# Exploring the interface between a minibinder and a DoxX family protein

The starting design was a helical minibinder of 92 residues, modelled with its second and third helices against a DoxX family protein from Nitrospirota. The target sequence may represent just one domain. All structures here were computed, so every effect on binding is a prediction rather than a measurement.

Target: MTDAIGFLKRAAPVAVSAYRRLVRVLESLIPIFDLSVRLYLAQIFWKGGMVKLSSWMSTVMLFTMVYDVPVLPPELAAYLATAVELGGSFLLAIGLAGRWAALSLFGLNIVASLTYGQLSEAALQESFYWGILFLYFVLHGPGLLSADALWQYLVRRRQAPATP

Starting binder: SLKKELKEIMEEFLKKAKNVKSVEDYEKYVKEFYRKYFKIMMKYPEGLSPRKMHEKNAPLGIFEEIAEKFKKEGKFTEEDYEELKEIKKEYI

Predicted structure:
């Protein structure tokens, strides 16, 4: 007759092994998650850049009259914002210089939020969530399904010996 | 209301632009419209993000397209005027 202690001693290793297998399966999904989130952010900010280009005069006027960007002339601020949105979103999508792309978009997102004087609570929350996601990529990197990871793989392949 | 004020400034613009004779006058009227437009938009603090504000303004790019056509062809056509009227319908 097995007592409760004997049962726990036999069941615990199986439970730990099952948990570790679950964790490994979940971790194998991280590259897909990283890619999905990068593409989600990239399409949002790419559209933002393209929209600014579609009506450049209204974009410059918005930077003149609504945004209060210190230090920068409004036309320069509009140009840099558009360039960061288009360039940053493209690089983030393919994961090339992914940390720097995420950092530039993170900075743009913060500056836009701080200089736009009449954000609704909903708009502020949306920008905050995007900021967290950008910060995630700055700290974590773009993931395995990225141009950065492909480059690292190719570099390691050239440096690795053919035999152990 | 926001819709009423936007309709008023667009009607004012369309009235001036209907018989516009030079690109300089057209661009002057567009600039006057933008100045009034942004004053009105800042007056109504309904929950627009920076991104949504730029998206709302994107159809106004037709003003710039028509200005370039006007410079190239030297005339402001009835078709151009009708395209500007589409902006009024979209915002009203």

On the binder's second helix, Val30, Tyr34, Phe38 and Met42 lay along a largely nonpolar strip of the target that included Met57, Met61, Leu62, Met65 and Val66. On its third helix, Pro50 rested against target Tyr116, Arg51 met Trp130, and His54 hydrogen-bonded to Tyr67. Farther along, binder Glu64 reached the backbone of target Trp56 and Met57.

Each variant was built from, and compared with, the best design so far, called the reference.

## Tyrosine in place of Asn57, aspartate in place of Glu64

Against the starting design, the predicted advantage went to this variant. On the third helix, binder Asn57 had only grazed target Ser55, Ser58 and Leu62, and the tyrosine found no steady partner. Asp64, though shorter than glutamate, preserved the packing and the hydrogen bonds to the backbone of target Trp56 and Met57. Binder Phe38 gained contact with target Val66, while binder Met53 left Leu62. These contacts did not clearly explain the gain. Both changes were carried forward.

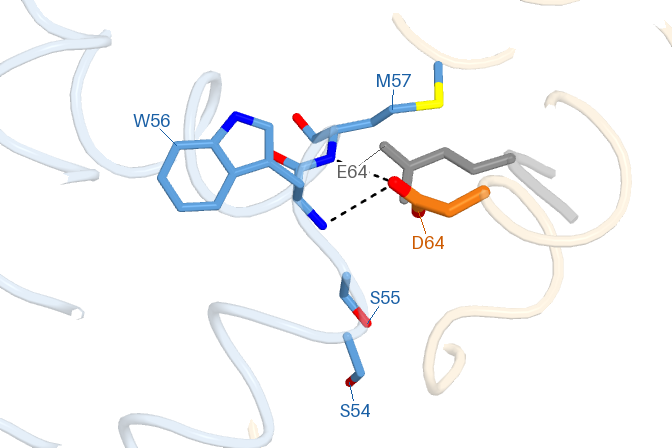
Aspartate in place of binder Glu64 near target Ser55, Trp56 and Met57, with the old side chain gray, the new one orange and target residues blue. In every panel, a dashed line is a polar contact in that particular model; a bond that most other predictions lack is treated as absent in the text.

## Threonine in place of Leu48

Under this change, the modelled interface became much stronger. Leu48, in the loop between the binder's second and third helices, had made no lasting contact. Thr48 packed against target Gln118 and Ser120, and its backbone hydrogen-bonded to Ser120. The backbone of neighboring Gly47 also bonded to target Tyr116. The smaller, more polar residue probably let the loop settle against this polar stretch of the target. The variant became the reference.

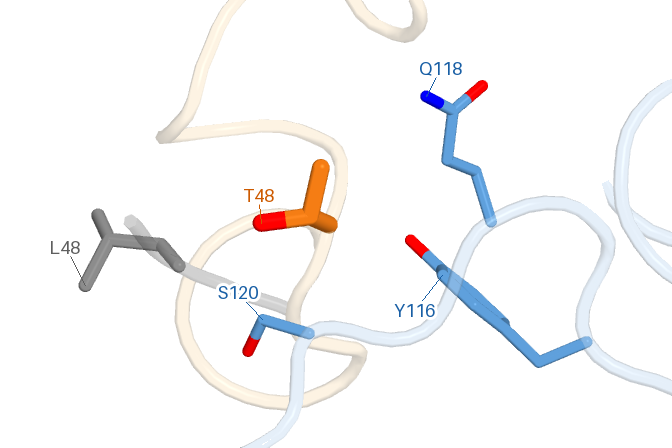
Threonine in place of Leu48 beside target Tyr116, Gln118 and Ser120, with the old binder overlaid on the new pose.

## Aspartate in place of Pro50, serine in place of Asp64

With these changes introduced, predicted affinity fell sharply. Binder Pro50 had packed against target Tyr116 and Leu119, but aspartate kept only Tyr116. Ser64 lost the hydrogen bonds to the target backbone and merely brushed Met57. A charge may suit the first site poorly, and serine may be too short for the second. Either could explain the loss, and neither was kept.

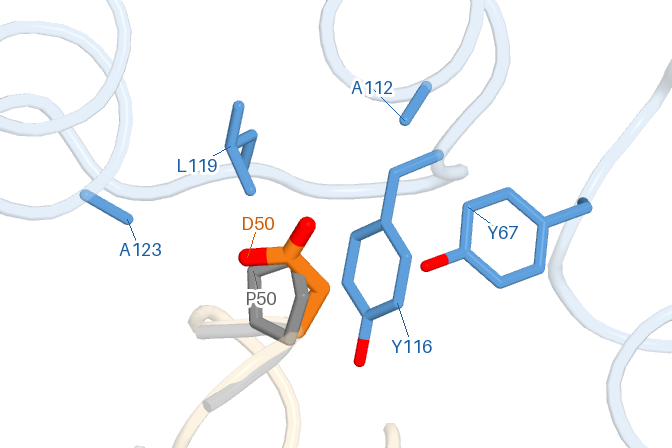
Aspartate in place of binder Pro50, with target Tyr116, Leu119 and Ala123.

## Leucine in place of Val30, valine in place of Ser49

The computed verdict on this pair was a large impairment. Binder Leu30 packed against target Met57 just as valine had, and position 49 had little direct contact with either side chain. Next door, however, binder Gly47 lost its bond to target Tyr116, and Thr48 lost both its Gln118 contact and its backbone-to-backbone bond with Ser120. The branched valine may have distorted the loop, although its effect was not isolated. The reference stayed.

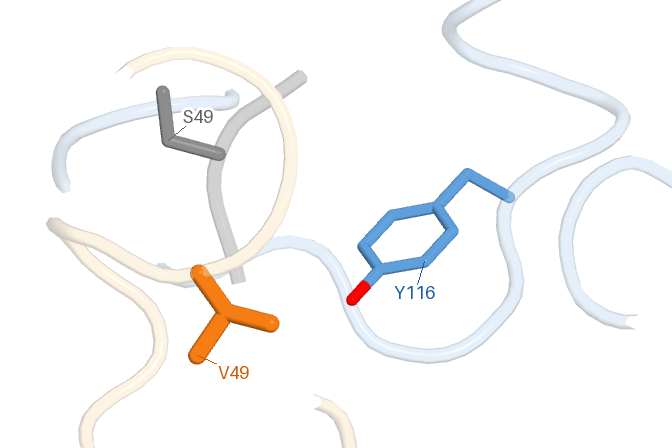
Valine in place of Ser49 near target Tyr116, with the old binder superimposed on the new pose.

## Arginine in place of Lys31, tyrosine in place of Met42

Predicted binding worsened with these changes to the second helix. Binder Lys31 had packed against target Met61, which arginine hardly reached. Tyr42 retained methionine's contacts with target Val66, Gly117 and Gln118 and added hydrogen bonds to the backbone of the latter two. Extra hydrogen bonds did not guarantee a better design, and the contacts left the decline largely unexplained. Both changes were dropped.

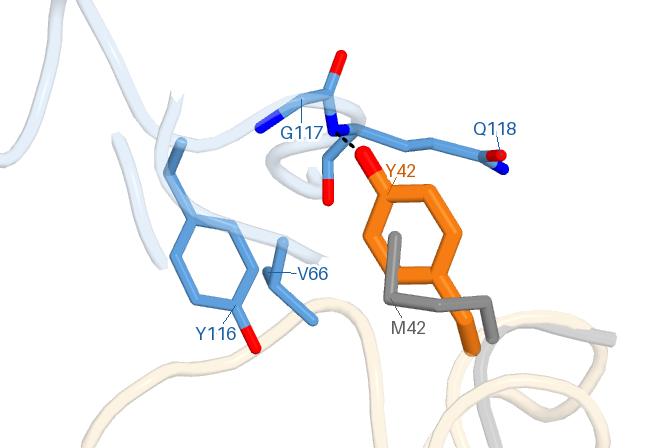
Tyrosine in place of binder Met42, with target Val66, Gly117 and Gln118.

## Alanine in place of Lys39

Here the change kept predicted binding steady. Lysine and alanine alike only skimmed target Met65, suggesting that this second-helix position contributed little. Binder Lys31 also lost its contact with target Met61 at no evident cost. The reference was unchanged.

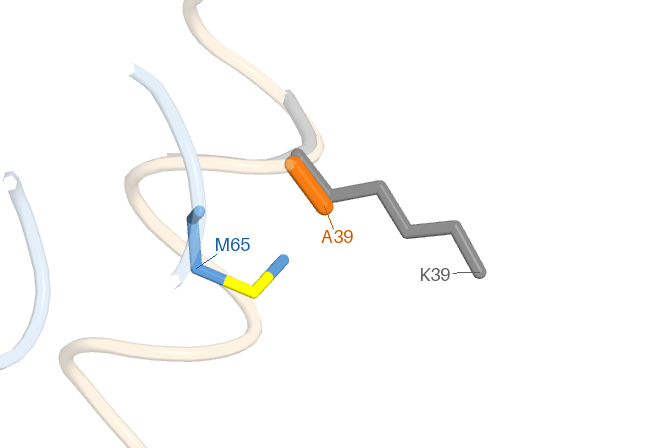
Alanine in place of binder Lys39 near target Met65.

## Isoleucine in place of Tyr34, glutamate in place of His54

Compared with the reference, this variant had the predicted advantage. Binder Ile34 covered the same target residues as tyrosine: Met57, Ser58 and Met61. In the reference, binder His54 had packed against target Val51 and hydrogen-bonded to Lys52. Glutamate formed a salt bridge with that lysine and added contact with Gly48, though it also lay near the like-charged target Glu85.

Elsewhere, binder Arg51 gained target Phe45, while Lys31 left Met61 and Thr48 left Gln118. The salt bridge was a plausible contributor, but neither change was tested alone. Both entered the reference.

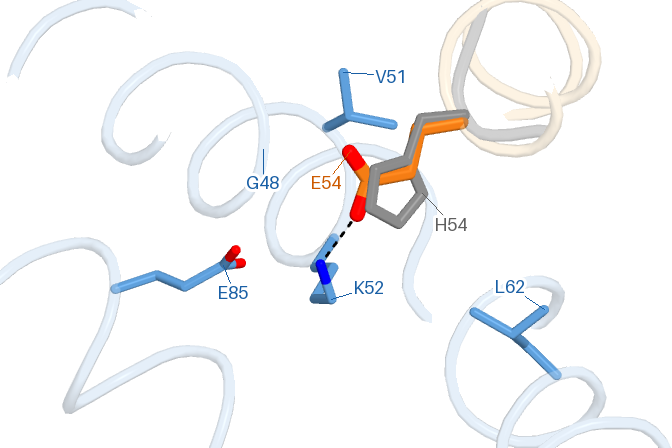
Glutamate in place of binder His54, with target Gly48, Val51, Lys52 and Glu85.

## Lysine in place of Arg35, glutamine in place of Glu54

Under this pair, the modelled interface became neither stronger nor weaker. Binder Lys35 packed against target Met61 and Met65 as arginine had. Gln54 traded the salt bridge with target Lys52 for a hydrogen bond and removed the like-charge pairing with Glu85, effects that may have offset each other. Binder Arg51 switched its salt bridge from target Glu85 to Glu126 and left Phase45's side. A negative charge at position 54 thus seemed dispensable in this combination, but the reference stayed.

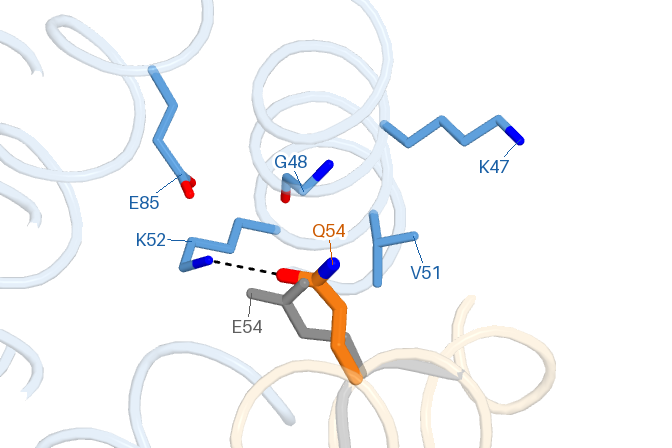
Glutamine in place of binder Glu54 among target Gly48, Val51, Lys52 and Glu85.

## Leucine in place of Lys39, arginine in place of Glu54

With these changes introduced, predicted affinity fell steeply. The variant could not be reliably placed on the target, so its contacts were unknown. Binder Lys39 had been peripheral, whereas Glu54 had paired with target Lys52. A bulky positive residue facing that lysine was the likelier problem, though this variant alone could not show it. Both changes were discarded.

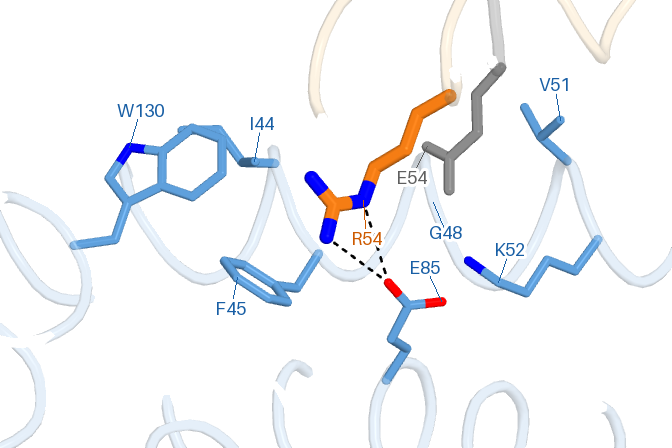
Arginine in place of binder Glu54, with target Val51, Lys52 and Glu85.

## Arginine in place of Ile34

The computed verdict for this substitution was no change. Binder Arg34 still packed against target Met57, Ser58 and Met61, and added a hydrogen bond to Ser58. Its long aliphatic stem probably stood in for isoleucine. Nearby gains and losses may have balanced: binder Met53 reached target Leu62, for example, while Val30 left Met57. Isoleucine was retained.

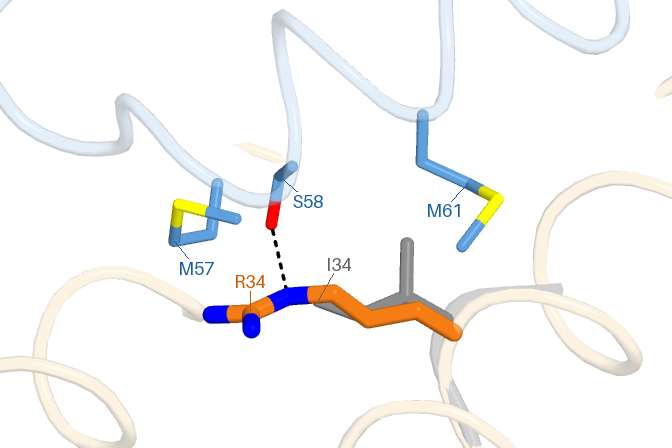
Arginine in place of binder Ile34 against target Met57, Ser58 and Met61.

## Leucine in place of Tyr57

Predicted binding worsened with this change. Although it had no steady partner when introduced, binder Tyr57 by now packed against target Val51, Ser55, Ser58 and Leu62 and hydrogen-bonded to Thr59. Leucine packed only against Ser58 and made a backbone hydrogen bond to Ser55, while binder Ala58 lost its own bond to that serine. The broad ring and hydroxyl apparently suited this mixed polar and nonpolar patch better, and tyrosine stayed.

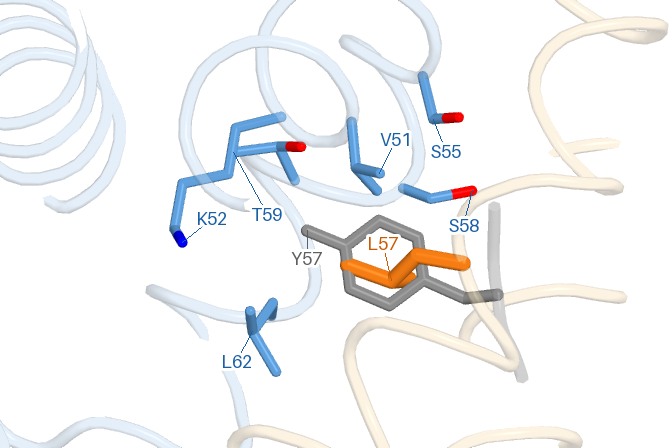
Leucine in place of binder Tyr57, with target Val51, Ser55, Ser58, Thr59 and Leu62.

## Histidine in place of Leu60

Here the substitution left predicted binding about level. On the third helix, binder Leu60 had only brushed target Ser55 and Ser58. Histidine packed against Ser58 and hydrogen-bonded to it, but binder Glu54 lost contact with target Val51. A bond at the rim may gain little over bonding to water. The change was not adopted.

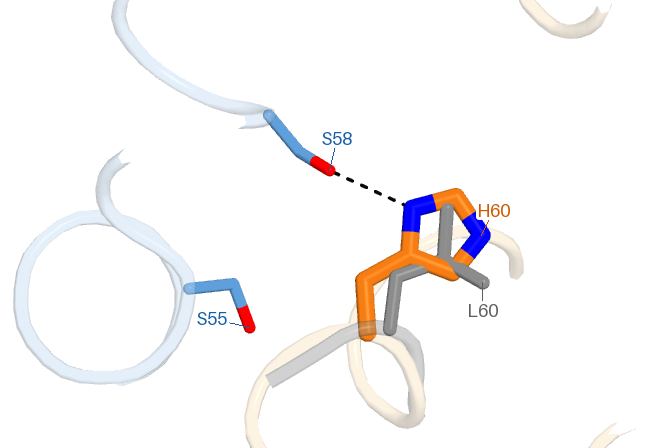
Histidine in place of binder Leu60 near target Ser55 and Ser58.

## Leucine in place of Lys39

Against the reference, the prediction was a tie. Binder Leu39 packed against target Met65 more fully than lysine had, without benefit, and was not kept. Since leucine was harmless alone, the earlier large loss when it accompanied Arg54 pointed more firmly to the arginine.

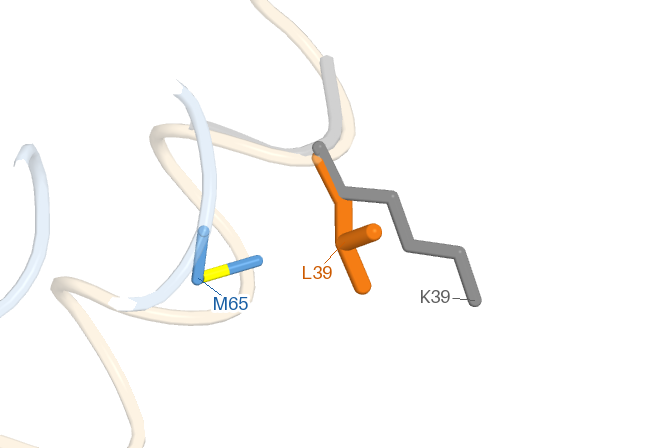
Leucine in place of binder Lys39 beside target Met65.

## Valine in place of Asp64, serine in place of Ala67

Under these changes, the modelled interface became far weaker. Valine's side chain cannot accept hydrogen bonds, and binder Val64 scarcely met target Trp56 and Met57. Ser67 lost alanine's faint contact with Met57, and the backbones of binder Ala58 and Gly61 let go of target Ser55. As in the Ser64 variant, losing the carboxylate coincided with a large decline, though both variants carried a second change. The reference stood.

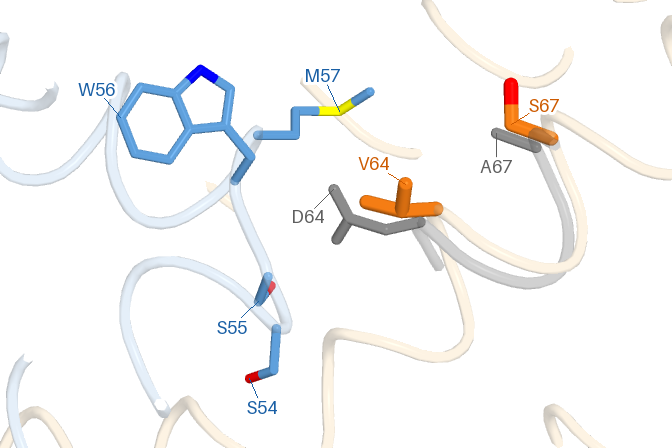
Valine in place of binder Asp64 and serine in place of Ala67, with target Ser55, Trp56 and Met57.

## Glutamate in place of Phe38, phenylalanine in place of Met42

With this pair introduced, predicted affinity dropped a long way. Binder Phe38 had spanned target Ser58, Met61, Leu62, Met65 and Val66, of which glutamate reached only Val66. Phe42 kept methionine's partners and added target Tyr116, but binder Val30 and Ile34 both left Met57. Swapping a central aromatic ring for a charge on this greasy surface was the probable, though unisolated, cause. Neither change was kept.

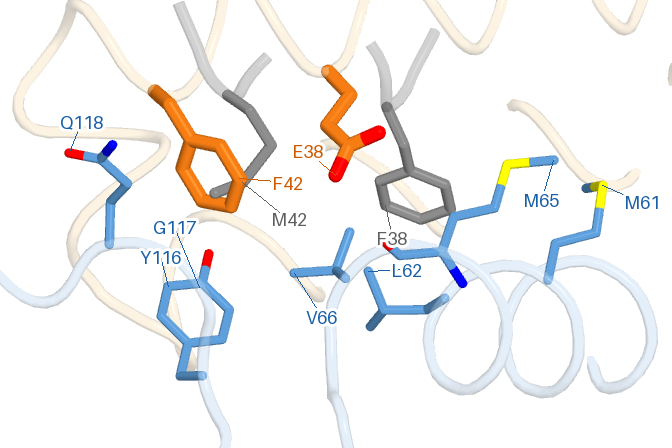
Glutamate in place of binder Phe38 and phenylalanine in place of Met42, with target Met61, Leu62, Met65, Val66 and Tyr116.

## Glutamine in place of Glu54, isoleucine in place of Phe63

The computed verdict on these changes was impairment. Binder Gln54 again hydrogen-bonded to target Lys52, this time without touching Gly48, and Arg51 again left target Phe45 and Glu85 for Glu126. Ile63 lost phenylalanine's light contact with target Met57. Glutamine had been tolerated earlier alongside Lys35, so isoleucine may have been responsible, though so small a contact explained little. The reference remained.

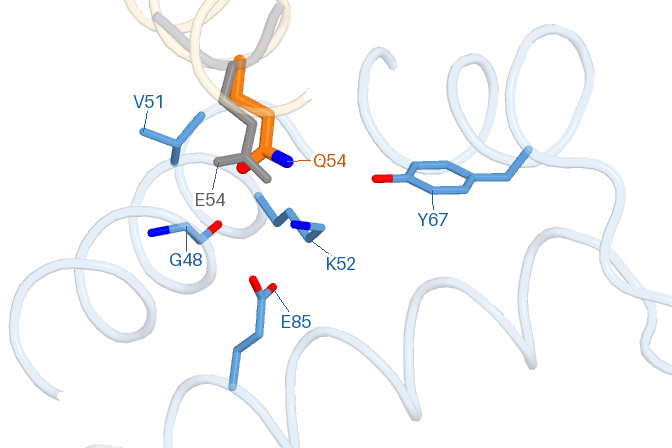
Glutamine in place of binder Glu54 near target Val51, Lys52 and Glu85.

## Methionine in place of Ser49, proline in place of Phe63

Predicted binding worsened greatly with this pair, and no trustworthy pose emerged. Both original binder residues had touched the target only lightly, Ser49 at Tyr116 and Ala123, and Phe63 at Met57. Methionine may have crowded the loop, or proline may have kinked the third helix just before Asp64. Both changes were rejected.

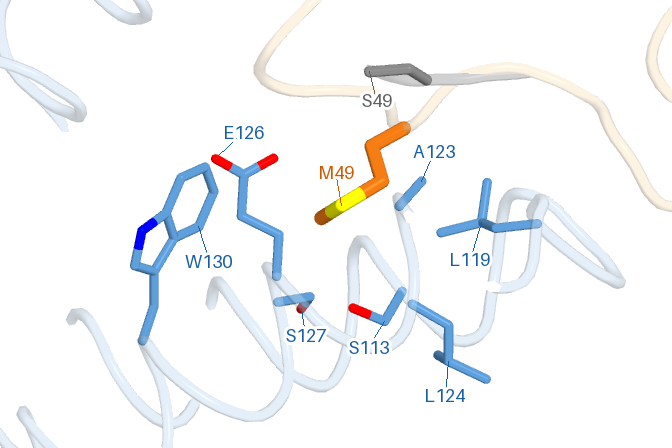
Methionine in place of binder Ser49, with target Leu119, Ala123 and Trp130.

## What the target wants from a binder

The best design overall carried Ile34, Thr48, Glu54, Tyr57 and Asp64. Its predicted binding was far better than that of the starting design, and its interface was modelled with confidence.

Final binder: SLKKELKEIMEEFLKKAKNVKSVEDYEKYVKEFIRKYFKIMMKYPEGTSPRKMEEKYAPLGIFDEIAEKFKKEGKFTEEDYEELKEIKKEYI

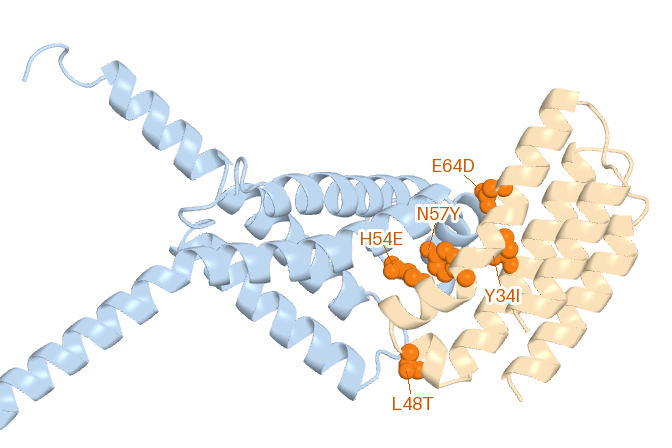
The final complex, with the target pale blue, the binder pale orange and side chains that differ from the start shown as orange spheres.

The predictions favored nonpolar cover for the target strip from Met57 to Val66, centered on binder Phe38 and flanked by Val30, Ile34, the stem of Arg35 and Met42. Position 34 also accepted arginine, while the peripheral positions 39 and 60 tolerated the changes tried.

In the binder's loop, they favored threonine at 48, with backbone bonds from Gly47 and Thr48 to target Tyr116 and Ser120, followed by the small Ser49 and the compact Pro50. On the third helix, Arg51 lay against target Phe45 and Trp130 and paired with Glu85. The preferred side chains beyond it were glutamate or possibly glutamine at 54 facing target Lys52, tyrosine at 57, and a carboxylate at 64 for the backbone of target Trp56 and Met57.

The predictions argued against shrinking Tyr57 to leucine and, mostly from paired changes, against a positive charge at 54, a negative charge at 38 or 50, larger nonpolar residues at 49, replacing Phe63, and removing the carboxylate at 64.